Researcher: The target is a Tat pathway signal sequence domain protein from Phyllobacteriaceae.

Target sequence: MRSAAAWGRILTAALLASAVPLHGAAAQEAGETSPAAILSVELNGLQPTETGCRFTFVVSNGLGGELASAAFELVLFDKAGMVSRMTIVDFKDLPQGKTKVRQFDFSGVDCANLGRVLVNDATDCTGTGIDARACIRDLKTETRADVAFGT

Starting nanobody, numbered sequentially along the chain: DVQLVESGGGLVQPGGSLRLSCAASGFIFSLYLMGWFRQAPGKEREFIGAITSRTSMTFYAVSVKGRFTISRDNSKNTLYLQMNSLRPEDTAVYYCAAVNRVDFDPGKDYDYWGQGTLVTVSS

Here is the predicted structure of the unmutated complex.
Amino acid sequence: MRSAAAWGRILTAALLASAVPLHGAAAQEAGETSPAAILSVELNGLQPTETGCRFTFVVSNGLGGELASAAFELVLFDKAGMVSRMTIVDFKDLPQGKTKVRQFDFSGVDCANLGRVLVNDATDCTGTGIDARACIRDLKTETRADVAFGT
Amino acid sequence: DVQLVESGGGLVQPGGSLRLSCAASGFIFSLYLMGWFRQAPGKEREFIGAITSRTSMTFYAVSVKGRFTISRDNSKNTLYLQMNSLRPEDTAVYYCAAVNRVDFDPGKDYDYWGQGTLVTVSS
Repeated sequence: MRSAAAWGRILTAALLASAVPLHGAAAQEAGETSPAAILSVELNGLQPTETGCRFTFVVSNGLGGELASAAFELVLFDKAGMVSRMTIVDFKDLPQGKTKVRQFDFSGVDCANLGRVLVNDATDCTGTGIDARACIRDLKTETRADVAFGT
Repeated sequence: DVQLVESGGGLVQPGGSLRLSCAASGFIFSLYLMGWFRQAPGKEREFIGAITSRTSMTFYAVSVKGRFTISRDNSKNTLYLQMNSLRPEDTAVYYCAAVNRVDFDPGKDYDYWGQGTLVTVSS
């Protein structure tokens, strides 16, 4: 019965060792990676053109499948808060796990007078095993431009 | 054949309220952005506001914001304009309009128009 104390300490050390690996693996601090189902759309820039404004989008499909088609209705607000344009940006197919850059020129749009860019709806969201709602539900928006961009 | 038919116009006193309706046929109403415009005698047609198709987001001209409310009932193919706190300056023929384009200015770029209904705000 005097071996029970040594046995308990060995078991405690083994449990700590088990906890540490699980804690490290469960740190899934690797789980600090994005959730598996994210469609990322970044407004990367606005560039004045001779006739309007060029939008640059950086898009990454993390939805877990191939998007055959993805298109969004955008609402452009001026700095006074009035709707000045409604338009559809069609990213076309979005390969799983790749980053795609798309540019759109909007004639008659003044980059300097943009107050906000709203993603108002997904007008097309199709792919094998893709829920039609996924493009809005799992949408993550970011902007590097000096204008608000999002849902 | 597309038709937009406004109704509910009439004579109303200043500070009063009036509700306009726009009955739509000949297109898939739920796919269209719907707008309201007005034209006073001797004036250019003025954008009042609009409501989007799927999300029913509304937006208004500054002259009517806070007084006018746009709504739609897709099951009845009907667009509405609730006008409150009416002023003599609101006297005009009111038009509904419809558009389903991929890139447009919602303040002017519409494909289908109604015939209009007269609203007179007078003591």

All structures and outcomes here are computed rather than measured.

What does arginine in place of Gly107, in the nanobody's CDR3, do?

Modeller: It is predicted to improve binding greatly. Glycine has no lasting contact with the target, whereas arginine forms a salt bridge with target Asp78 and lies against Met82 and Ser84. A long, positive side chain probably engages a patch that glycine cannot reach. This variant becomes the best design so far.

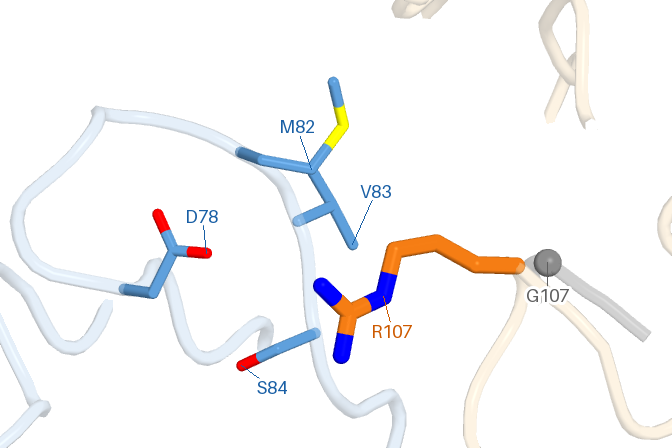
Arginine (orange) in place of Gly107 (gray), with target Asp78, Met82, Val83 and Ser84 in blue. Here and below, any dashes link polar atoms that lie close in one sampled model; only those that persist from model to model count as bonds in the text.

Researcher: And phenylalanine in place of Met57, in CDR2?

Modeller: Predicted binding is about the same. Methionine touches target Val75 and the ring touches Leu118 instead, apparently an even trade of hydrophobic contacts. Met57 stays.

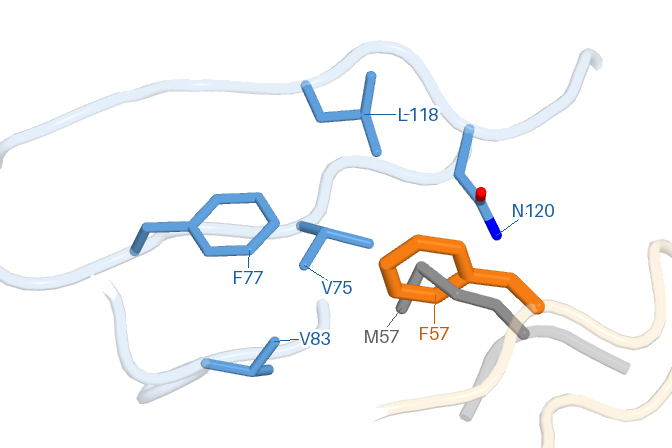
Phenylalanine in place of Met57, with target Val75 and Leu118.

Researcher: What about isoleucine in place of Thr55, in the same loop?

Modeller: The predicted effect is neutral. Isoleucine loses threonine's hydrogen bond to target Asn120 but still rests against Asp121, suggesting that the bond is dispensable. Thr55 is kept.

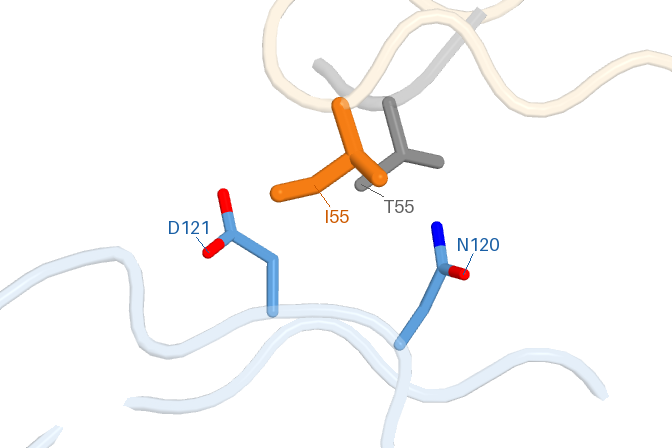
Isoleucine in place of Thr55, with target Asn120 and Asp121.

Researcher: How does lysine in place of Arg107 fare?

Modeller: It is predicted to be harmless but brings no gain, so Arg107 remains. A hydrogen bond to the backbone of target Val83 replaces the contacts with Asp78, Met82 and Ser84. Length and positive charge may matter more than that particular salt bridge.

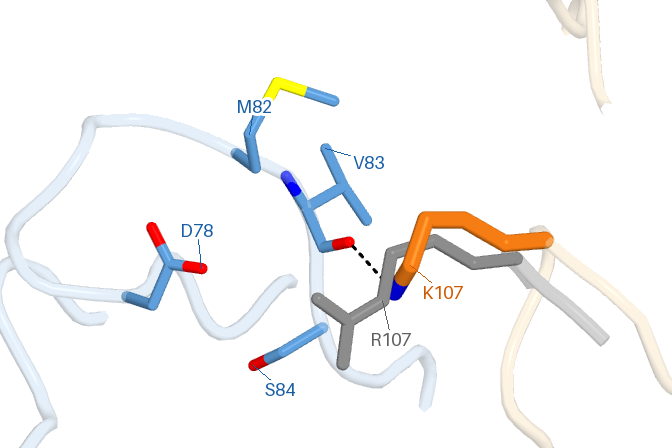
Lysine in place of Arg107, with target Asp78, Met82, Val83 and Ser84.

Researcher: And lysine in place of Arg54, in CDR2?

Modeller: Predicted binding hardly changes. Arginine forms a salt bridge with target Asp121, hydrogen-bonds to the Ala122 backbone and touches Thr123. Lysine only grazes Asp121, so perhaps a positive charge near that acid is enough. Arg54 stays.

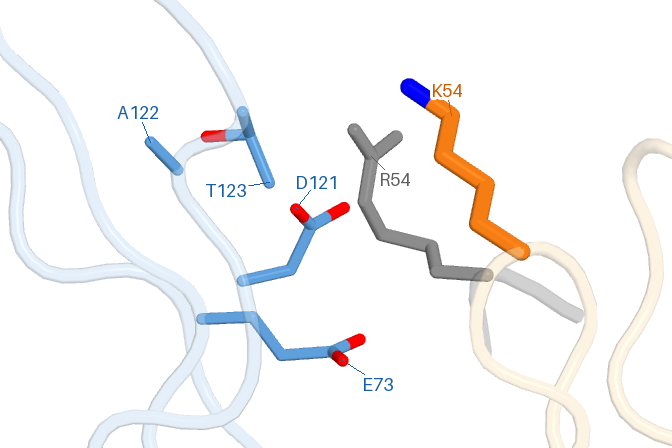
Lysine in place of Arg54, with target Asp121, Ala122 and Thr123.

Researcher: Suppose a variant combines leucine in place of Arg54 with three CDR3 mutations: isoleucine in place of Val102, tryptophan in place of Phe104 and glutamine in place of Arg107.

Modeller: That is predicted to impair binding severely, and it is dropped. The variant cannot be placed reliably on the target, so its contacts are unknown. In the best design so far, Val102 and Phe104 pair backbone to backbone with target Ile88 and Met86. Larger side chains might disturb that pairing, and both arginines' charges are gone, but no single mutation can be blamed.

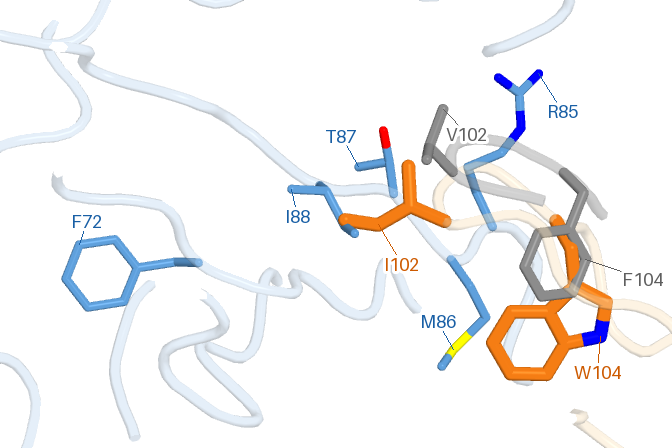
Isoleucine in place of Val102 and tryptophan in place of Phe104, overlaid on the earlier pose, with target Met86, Thr87 and Ile88.

Researcher: What about tryptophan in place of Phe59, serine in place of Asp103, glutamine in place of Pro106 and methionine in place of Arg107?

Modeller: The predicted effect is strongly negative, and none is kept. No trustworthy model of the complex emerges. Beforehand, Phe59 in CDR2 touches target Val83. In CDR3, Asp103 forms a salt bridge with target Arg85 and a hydrogen bond with Thr87, while Pro106 nestles against target Val83, Arg85 and Met86. Losing the charges at binder positions 103 and 107, along with proline's rigidity, could unsettle the loop.

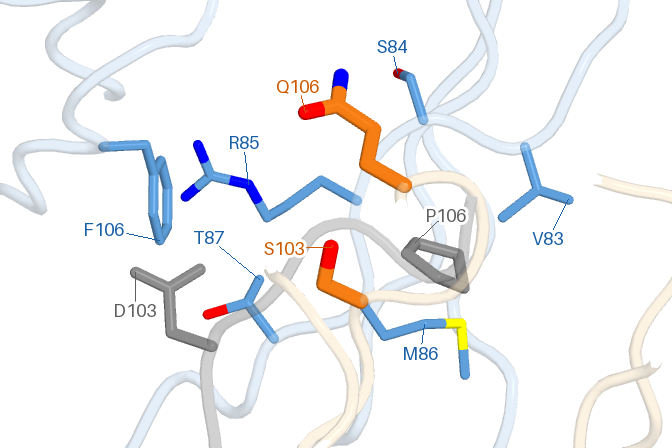
Serine in place of Asp103 and glutamine in place of Pro106, overlaid on the earlier pose, with target Val83, Arg85, Met86 and Thr87.

Researcher: What happens with tyrosine in place of Phe104?

Modeller: The variant is predicted to bind more tightly and becomes the best design so far. Either residue lies against target Met86 and pairs with its backbone, while binder Val102 stops packing against target Ile88. These contacts do not explain the gain.

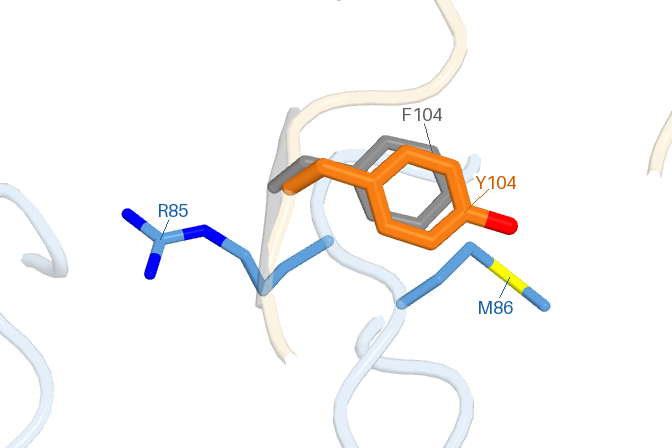
Tyrosine in place of Phe104, with target Arg85 and Met86.

Researcher: And leucine in place of Phe59?

Modeller: It is predicted to be very harmful, so Phe59 stays. The ring now spans target Met82 and Val83, whereas leucine reaches only Val83. Binder Phe47 also loses touch with target Met82, and binder Arg54 with target Thr123. Leucine probably covers too little of this hydrophobic patch.

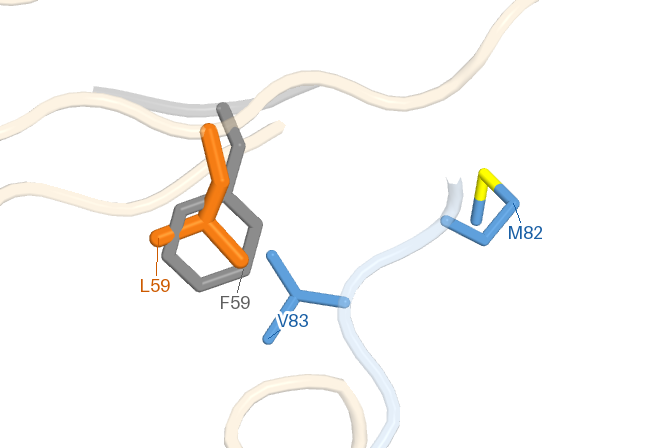
Leucine in place of Phe59, with target Met82 and Val83.

Researcher: How about arginine in place of Ser53, arginine in place of Met57, proline in place of Val102 and phenylalanine in place of Tyr104?

Modeller: Together they are predicted to be helpful, and all four enter the best design so far. In CDR2, Arg53 forms a salt bridge with target Glu73, where serine had no stable contact. Arg57 trades methionine's contact with target Val75 for packing against Leu118 and a hydrogen bond to Asn120. Pro102 and Phe104 preserve the backbone pairing with target Ile88 and Met86. Among other shifts, binder Thr52 gains contact with target Met86, and binder Phe59 gains target Val75 but loses Met82. The new polar contacts may contribute, though no mutation's share is isolated.

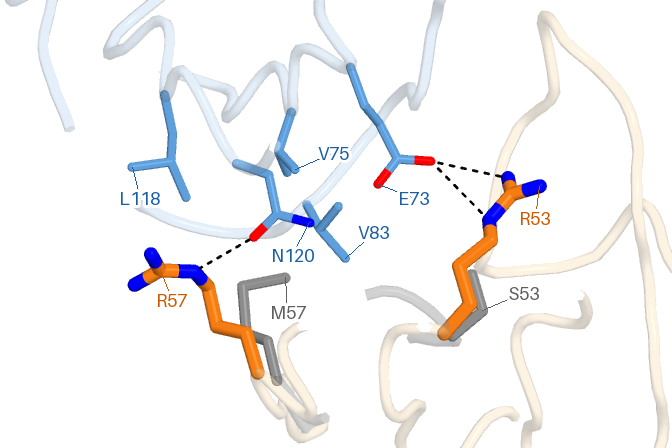
Arginine in place of Met57 and of Ser53, with target Glu73, Val75, Leu118 and Asn120.

Researcher: What does asparagine in place of Asp105, in CDR3, do?

Modeller: It leaves predicted binding essentially unchanged. Both residues merely brush target Ser84 and Arg85, so the charge seems to matter little. Binder Arg107 loses its contact with target Ser84 at no evident cost. Asp105 is retained.

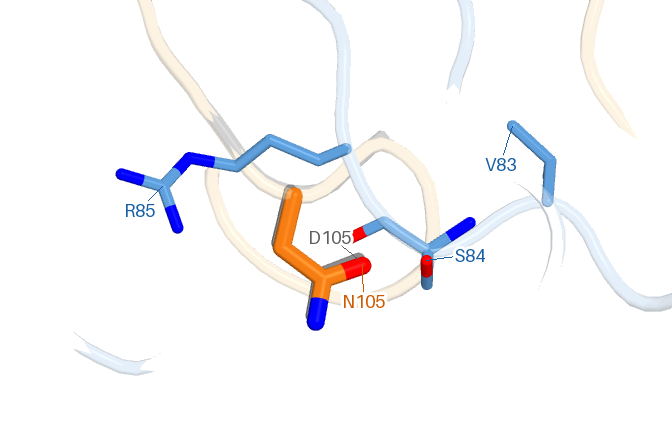
Asparagine in place of Asp105, with target Ser84 and Arg85.

Researcher: And valine in place of Leu33, in CDR1?

Modeller: The predicted effect is neutral, and Leu33 stays. Both side chains meet target Met86, so a smaller hydrophobic residue appears sufficient.

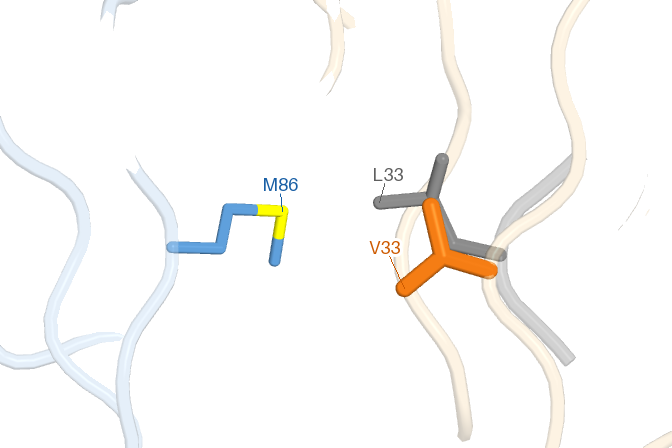
Valine in place of Leu33, with target Met86.

Researcher: What about tyrosine in place of Arg54?

Modeller: This variant is predicted to bind more weakly and is set aside. Tyrosine scarcely reaches target Asp121, losing both the salt bridge and the hydrogen bond to the Ala122 backbone. Binder Thr52 also parts from target Met86. Since lysine is tolerated with similarly little contact, the missing positive charge is the likelier cause.

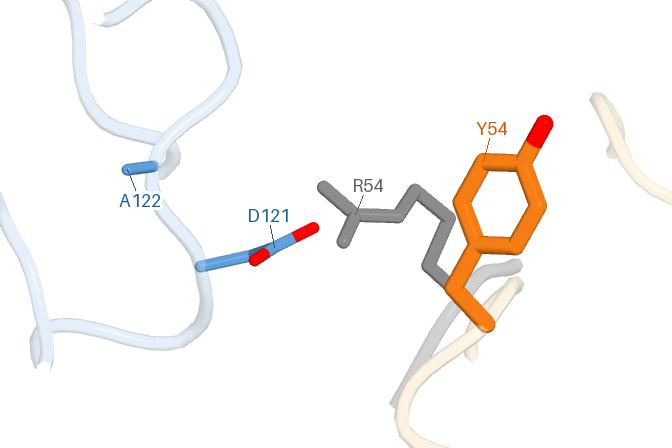
Tyrosine in place of Arg54, with target Asp121 and Ala122.

Researcher: Take serine in place of Arg53, methionine in place of Arg57, isoleucine in place of Pro106 and glycine in place of Arg107.

Modeller: These are predicted to impair binding greatly and are not carried forward. How the variant would sit on the target is uncertain. It removes the arginines that reach target Glu73, Asn120 and the stretch from Met82 to Ser84, plus the proline lying against target Val83, Arg85 and Met86. Both binder loops probably lose support, but the effects cannot be separated.

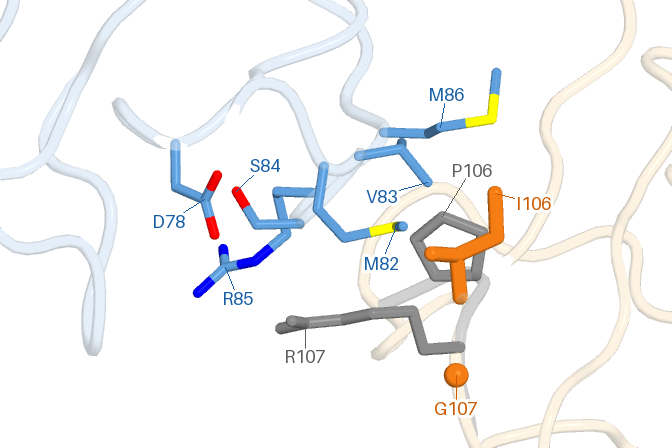
Isoleucine in place of Pro106 and glycine in place of Arg107, overlaid on the earlier pose, with target Asp78 and Met82 through Met86.

Researcher: And phenylalanine in place of Leu33, phenylalanine in place of Arg57, arginine in place of Pro102 and asparagine in place of Asp105?

Modeller: The predicted effect is negative, so the best design so far stands. Arg102 keeps the backbone pairing with target Ile88, packs against it and adds a salt bridge to Asp90. Phe57 exchanges target Leu118 and Asn120 for Val75, Phe77 and Val83, while binder Phe59 loses target Val75 and Phe77. Phe33 still meets target Met86, but binder Thr52 no longer does, and binder Asn105 stays peripheral. The new rings may displace their neighbours, though the combination leaves the cause open.

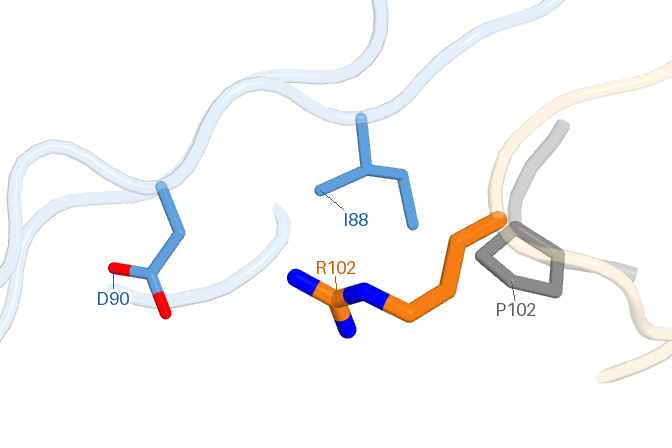
Arginine in place of Pro102, with target Ile88 and Asp90.

Researcher: Which design is best overall?

Modeller: The one carrying Arg53, Arg57, Pro102 and Arg107, with position 104 back to phenylalanine. It is predicted to bind far more tightly than the starting nanobody, and its interface is modelled with confidence.

Final sequence: DVQLVESGGGLVQPGGSLRLSCAASGFIFSLYLMGWFRQAPGKEREFIGAITRRTSRTFYAVSVKGRFTISRDNSKNTLYLQMNSLRPEDTAVYYCAAVNRPDFDPRKDYDYWGQGTLVTVSS

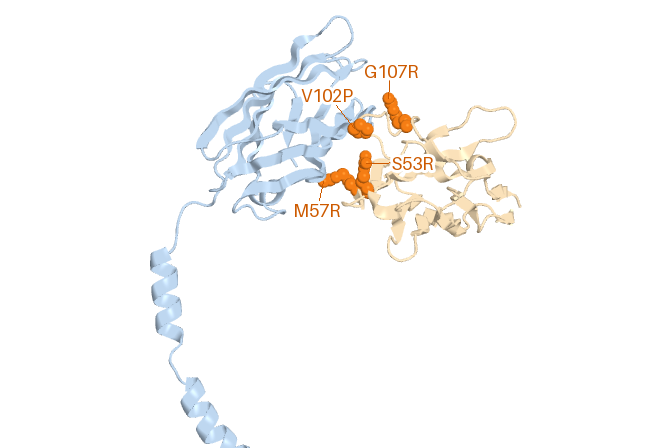
The final complex, with the target pale blue, the binder pale orange and side chains that differ from the start as orange spheres.

Researcher: What does this target want from a binder?

Modeller: The predictions favor a CDR3 whose backbone, at positions 102 and 104, pairs with the target strand at Ile88 and Met86. The better designs have phenylalanine or tyrosine at 104, Asp103 facing target Arg85, and a compact Pro106, although the last two are changed only in combinations. Binder position 107 gives the clearest single gain and favors a long, positive side chain, arginine or lysine.

In CDR2, they favor phenylalanine at 59 over the hydrophobic patch around target Val83, and a positive residue at 54 near target Asp121. Arginines at 53 and 57, facing target Glu73 and Asn120, are supported as part of a group. Binder positions 33, 55 and 105 tolerate modest changes.

The predictions argue against shrinking binder Phe59, removing the charge at 54, or replacing Arg107 together with other CDR3 contact residues.